The target is the acyl carrier protein of bacterial citrate lyase, the small subunit that holds reaction intermediates during citrate cleavage. The site is an exposed strand, the loop leading into it and a neighbouring helical surface. Our binder is a nanobody, with recognition loops CDR1, CDR2 and CDR3.

Target sequence: MEILKPAKAGTLESSDIYITIYPNESEGINIKLESIVMKQFGSQIKRVITKTLEEMGVENADVIAVDKGALDCTIQARVEAAAIRSSK

Starting nanobody: QVQLVESGGGLVQAGGSLRLSCAASGRTEFINRSGWFRQAPGKEREIVGAISLDDGSTYYADSVRGRVTISRDYAQNTVYLQMNSLKPEDTAVYYCAATDVYSTRLEPPAEYYKYWGQGTQVTVSS

Every structure here is computed, and every effect on binding is judged from those models, not measured. Numbering runs sequentially along each chain, without an antibody scheme. Each trial mutates the template, meaning the best nanobody so far.

## Trial 1: V101I

If V101I goes into CDR3, is the complex more or less stable?

Prediction: About equally stable. Valine packs against the target's N30, and isoleucine does the same. The extra carbon finds no new partner, so the template keeps valine.

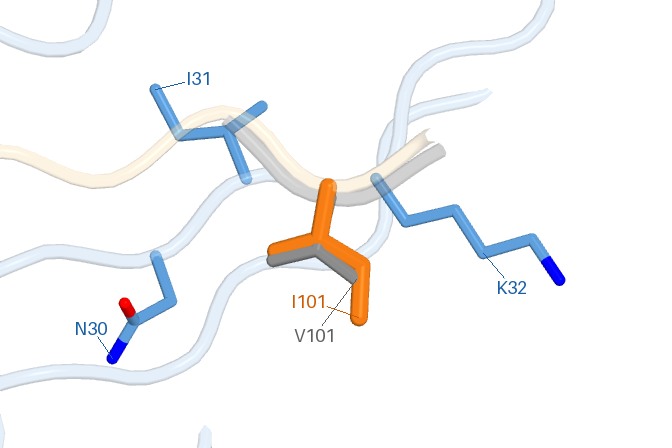
V101I beside target N30, I31 and K32, with the old side chain gray, the new one orange and target residues blue. In every panel, a dashed line is a polar contact in that particular model; the text counts only contacts that most of the models share.

## Trial 2: Y102G

What's the verdict on Y102G, also in CDR3?

Prediction: Very unfavourable, with much weaker binding. The tyrosine packs against the target's I31 and K46, while its backbone hydrogen-bonds to that of I31. With glycine, the nanobody cannot be placed reliably. Removing the ring and loosening the backbone probably costs an anchor between the target's strand and helix. Tyrosine stays.

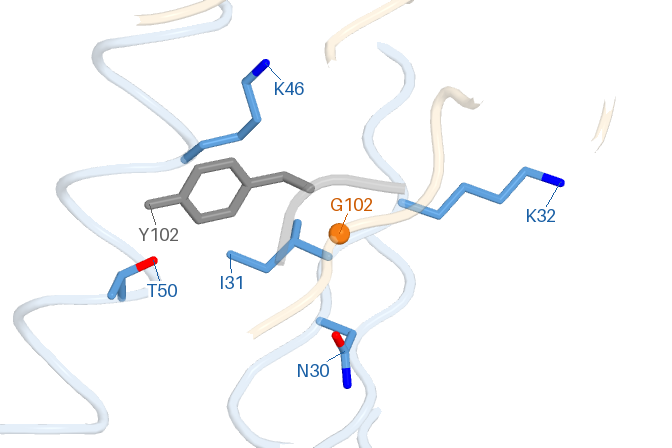
Y102G laid onto the template's pose, near target I31, K46 and T50.

## Trial 3: F30Y

Is F30Y, in CDR1, harmful or helpful to the complex?

Prediction: Very helpful. Phenylalanine rests on the target's E34 and M38. Tyrosine preserves that packing and adds hydrogen bonds to E34 and the backbone of target S35. The ring's tip evidently lies among polar groups that a hydroxyl can use. F30Y enters the template.

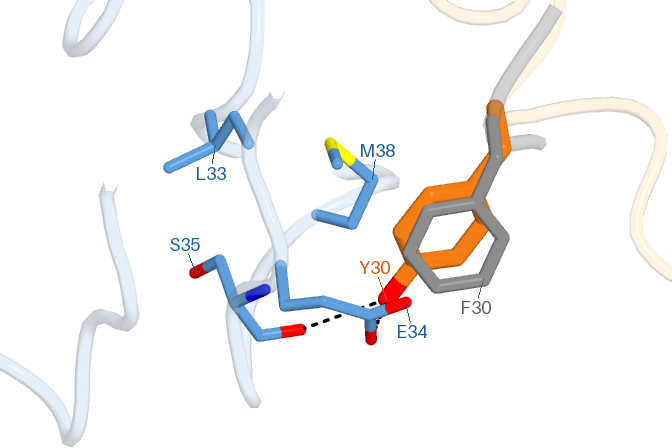
F30Y with target L33, E34, S35 and M38.

## Trial 4: Y102F and Y112I

Which way does affinity move with Y102F and Y112I, both in CDR3?

Prediction: Downward. Phenylalanine retains the tyrosine's backbone bond to target I31 and its packing on I31 and K46. Y112 packs against and hydrogen-bonds to target N30, whereas isoleucine makes no lasting contact. That points toward position 112, although the pair does not separate the two effects. Neither mutation is kept.

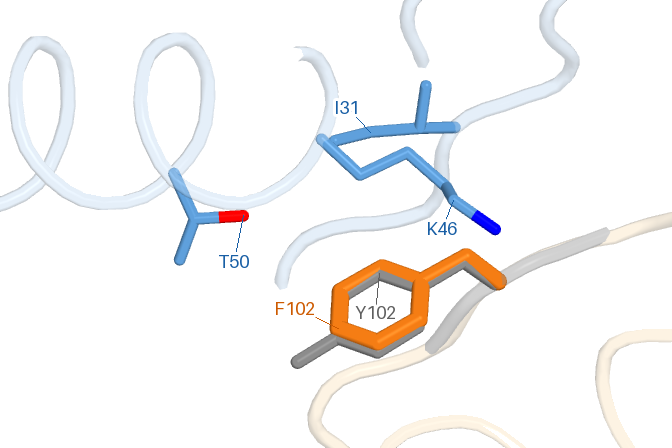
Y102F with target I31, K46 and T50.

## Trial 5: N32S

With N32S in CDR1, does the complex gain or lose stability?

Prediction: It gains. Asparagine hydrogen-bonds to the target's K46, which the shorter serine only grazes. Elsewhere, however, binder D54 now packs on target S43 and K46, and binder Y102 reaches target T50. The smaller side chain may let its neighbours settle against the helix, repaying the lost bond. N32S is carried forward.

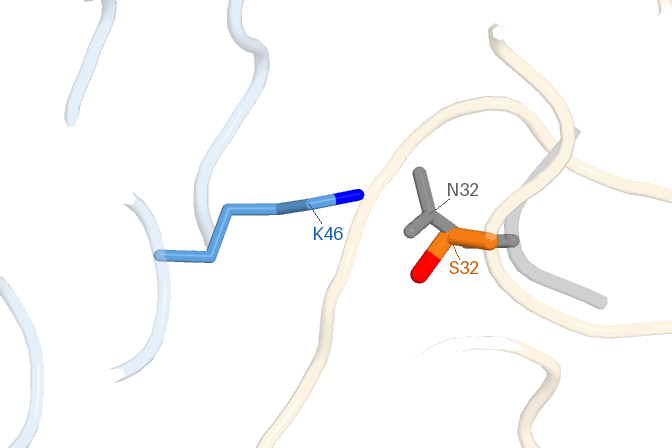
N32S beside target K46.

## Trial 6: D100E

What's the verdict on D100E, in CDR3?

Prediction: Neutral, with binding essentially unchanged. Aspartate forms a salt bridge with the target's K32. Glutamate has the same charge but only brushes target I31 and K32, and binder Y102 loses its packing on target T50. Neither lost contact seems decisive. The template retains aspartate.

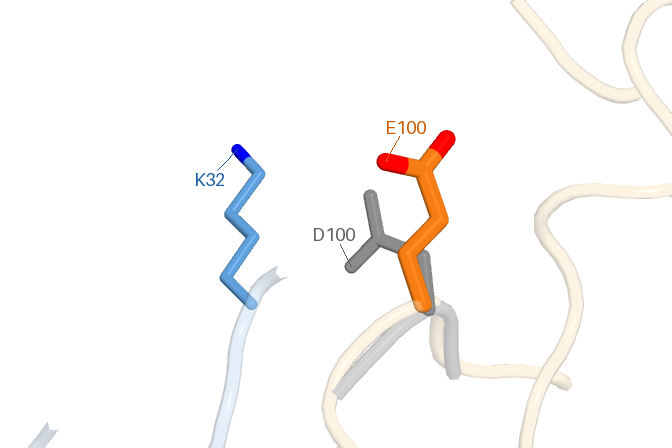
D100E beside target K32.

## Trial 7: E107N and Y112F

Do E107N and Y112F, together in CDR3, harm or help the complex?

Prediction: They help. Position 107 has no persistent target contact before or after. At 112, tyrosine now only packs on target N30, and phenylalanine touches it more lightly still. Binder V101 gains packing on target K32, while binder Y102 leaves target T50. These small shifts do not clearly explain the gain, and neither mutation can be credited alone. Both join the template.

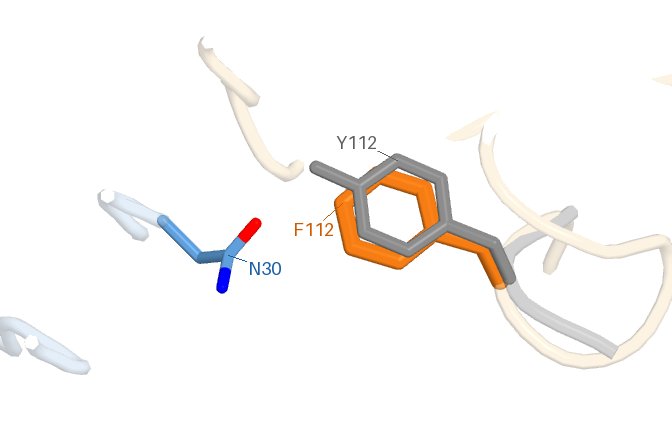
Y112F beside target N30.

## Trial 8: Y102I

Where does Y102I, in CDR3, take the affinity?

Prediction: Sharply downward. The tyrosine's contacts with target I31 and K46 give way to a complex with no dependable arrangement. Isoleucine is hydrophobic, but it is shorter and branches near the backbone. Taken with glycine, it suggests that this spot needs a ring's reach and flat surface. The template is unchanged.

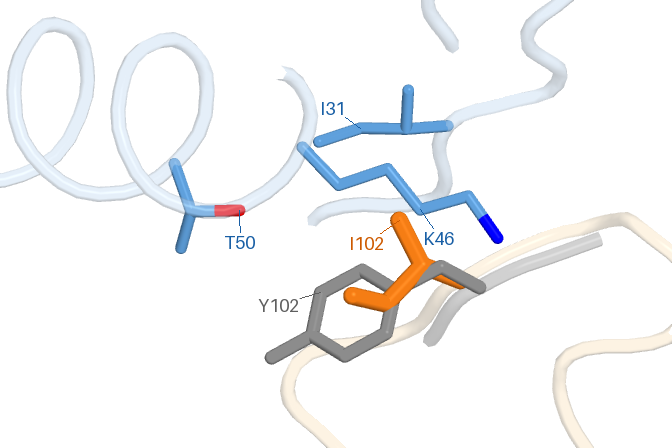
Y102I with target I31, K46 and T50.

## Trial 9: D100Q

If D100Q goes into CDR3, is the complex more or less stable?

Prediction: Much the same. The salt bridge to target K32 disappears, but glutamine packs against that lysine and hydrogen-bonds to the backbone of target L33. As with glutamate, a different polar side chain is tolerated, so the negative charge appears dispensable. With no gain, aspartate stays.

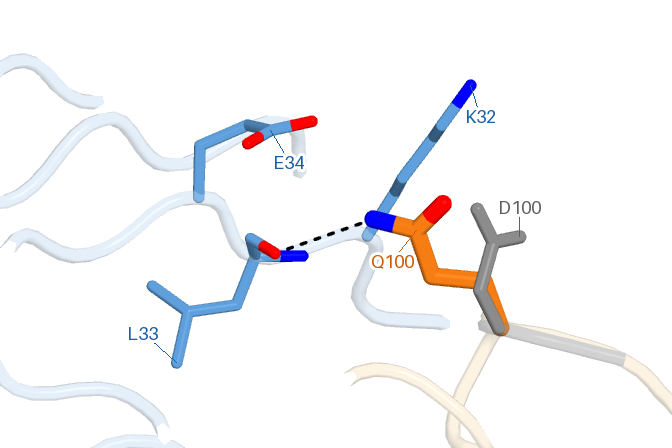
D100Q with target K32, L33 and E34.

## Trial 10: Y102Q and T104H

What's the verdict on the CDR3 pair Y102Q and T104H?

Prediction: Strongly unfavourable. In the template, Y102 pairs backbones with target I31. T104 does likewise with target I29, also packing on it and bonding its side chain to that residue's backbone. The variant finds no convincing placement. Loss of the ring could suffice, given the earlier trials, so histidine's own effect is unknown. Both mutations are dropped.

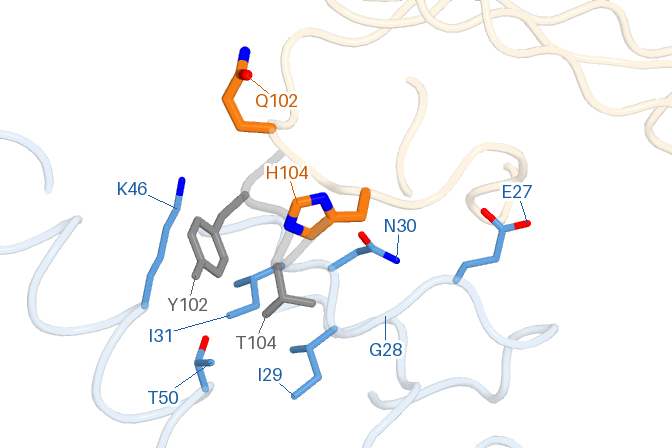
Y102Q and T104H with target residues E27 through I31, K46 and T50.

## Trial 11: L53W

Is L53W, in CDR2, harmful or helpful?

Prediction: Neither; roughly neutral. Leucine scarcely reaches the target's S43, and the much larger tryptophan gets no further. Binder D54 loses its packing on target K46 at no evident cost. Position 53 seems too peripheral for added bulk to pay, and leucine remains.

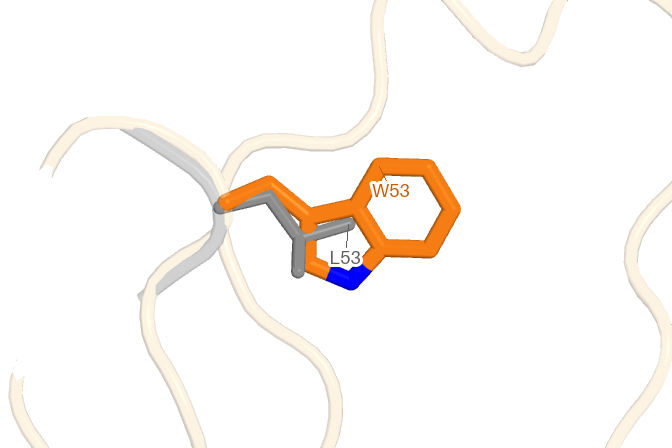
L53W, with no target residue close enough to be drawn.

## Trial 12: E29D and V101I

In which direction does affinity move with E29D in CDR1 and V101I in CDR3?

Prediction: It stays about level. The binder's E29 packs on target M38 and K39, while the shorter aspartate reaches only K39. Isoleucine reproduces valine's packing on target N30 and K32, echoing the first trial. Both positions seem to accept conservative swaps, but neither is adopted.

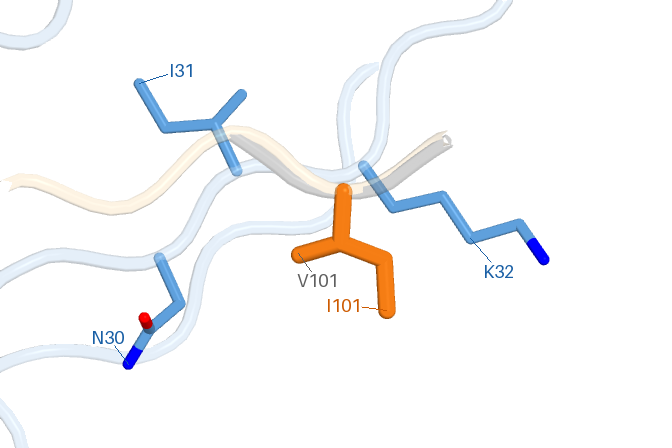
V101I with target N30, I31 and K32.

## Trial 13: V101T and F112H

With V101T and F112H in CDR3, is the complex more or less stable?

Prediction: About as stable as the template. Threonine, shaped like valine but polar, keeps the packing on target N30 and loses that on K32. Histidine skims target N30 just as phenylalanine does. Neither position appears to demand a strictly nonpolar side chain. The template stands.

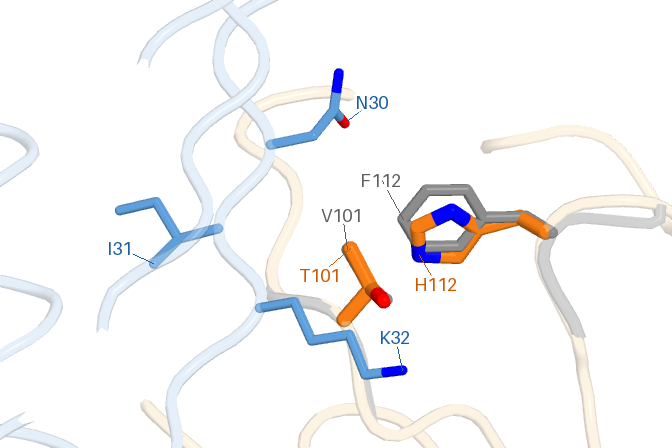
V101T and F112H with target N30, I31 and K32.

## Trial 14: R27Q and S103N

What's the verdict on R27Q in CDR1 with S103N in CDR3?

Prediction: Highly unfavourable. The binder's R27 forms a salt bridge with target E34, while glutamine holds no stable contact. Binder Y30 also loses its hydrogen bonds to target E34 and S35. Asparagine at 103 keeps serine's bond to target N30 and adds one to the backbone of target E27.

The lost contacts cluster around target E34, suggesting that the arginine supports that patch, though asparagine could also shift the binder. Neither mutation is retained.

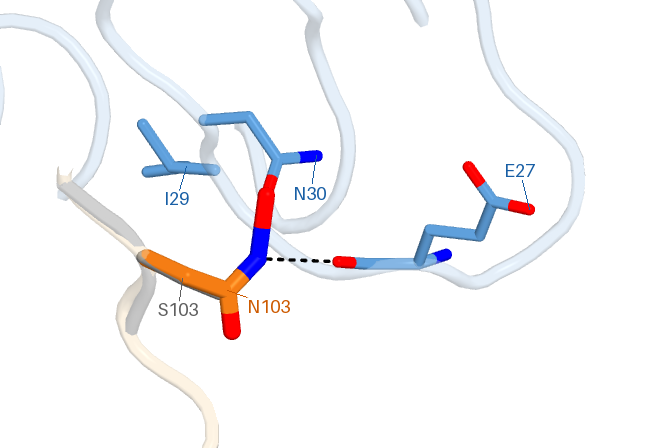
S103N with target E27, I29 and N30.

## Trial 15: Y30R and D54W

Do Y30R in CDR1 and D54W in CDR2 harm or help the complex?

Prediction: They do great harm. Arginine replaces the ring that engages target E34, S35 and M38. Tryptophan replaces the aspartate that hydrogen-bonds to target S43 and forms a salt bridge with K46. The model no longer settles on a binding position. Either loss could be responsible, and both mutations are discarded.

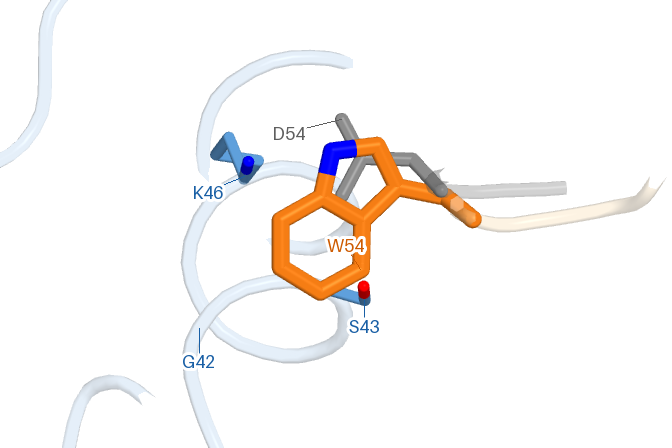
D54W laid onto the template's pose, near target G42, S43 and K46.

## Trial 16: D100L and S103H

Which way does affinity go with D100L and S103H in CDR3?

Prediction: Steeply downward. The template's D100 pairs with target K32 and its S103 hydrogen-bonds to target N30, but the variant has no trustworthy pose. Since glutamine is tolerated at 100, lost charge alone is an unlikely cause. Leucine may suit these polar surroundings poorly, or histidine may crowd the strand. Neither goes forward.

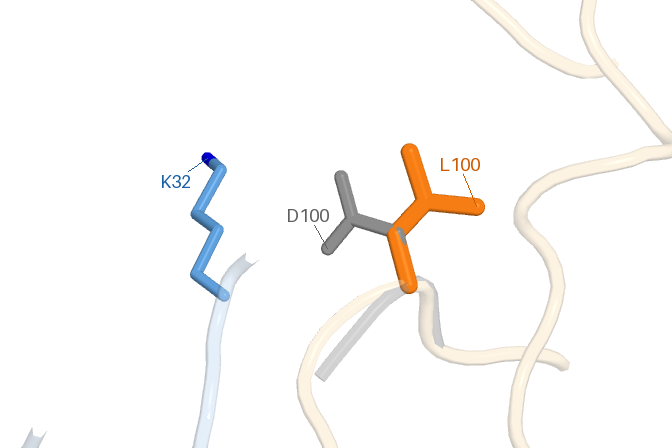
D100L laid onto the template's pose, beside target K32.

## Trial 17: D54Y and S103A

If D54Y goes into CDR2 and S103A into CDR3, is the complex more or less stable?

Prediction: Far less stable. Tyrosine removes the charge facing target K46, and alanine removes the hydroxyl that bonds to target N30. The nanobody's placement becomes uncertain. Both positions plausibly need compact polar groups, but neither is ever mutated alone. The template keeps D54 and S103.

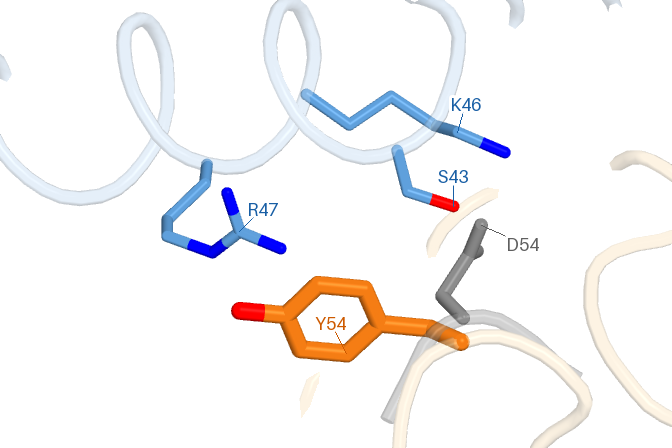
D54Y laid onto the template's pose, near target S43, K46 and R47.

## What the target wants

The best design carries F30Y, N32S, E107N and Y112F. Its interface is modelled with confidence, and it is predicted to bind far better than the starting nanobody.

Final nanobody: QVQLVESGGGLVQAGGSLRLSCAASGRTEYISRSGWFRQAPGKEREIVGAISLDDGSTYYADSVRGRVTISRDYAQNTVYLQMNSLKPEDTAVYYCAATDVYSTRLNPPAEFYKYWGQGTQVTVSS

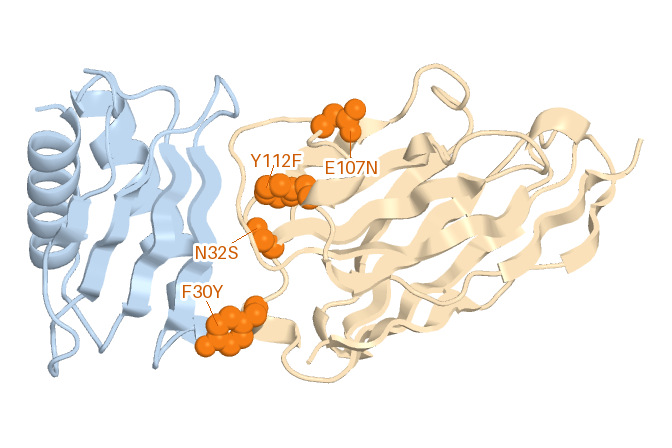
The final complex, with the target pale blue, the binder pale orange and side chains that differ from the start shown as orange spheres.

The predictions favor a CDR3 that runs along the target's strand, with binder Y102 and T104 pairing backbones with target I31 and I29. Position 102 appears to need an aromatic ring against target I31 and K46. Binder S103 and R105 add hydrogen bonds to target N30.

In CDR1, the best-supported choices are tyrosine at 30, for packing and hydrogen bonding around target E34, and a small serine at 32. Paired mutations argue, less directly, for keeping binder R27 opposite target E34, binder D54 opposite target S43 and K46, and serine at 103. N107 and F112 are favored as a pair.

The models allow latitude at binder positions 29, 53 and 101, and among the polar residues tried at 100. They advise against removing the ring at 102, and against combinations that put large aromatics at 54 or replace the small hydroxyl side chains at 103 and 104.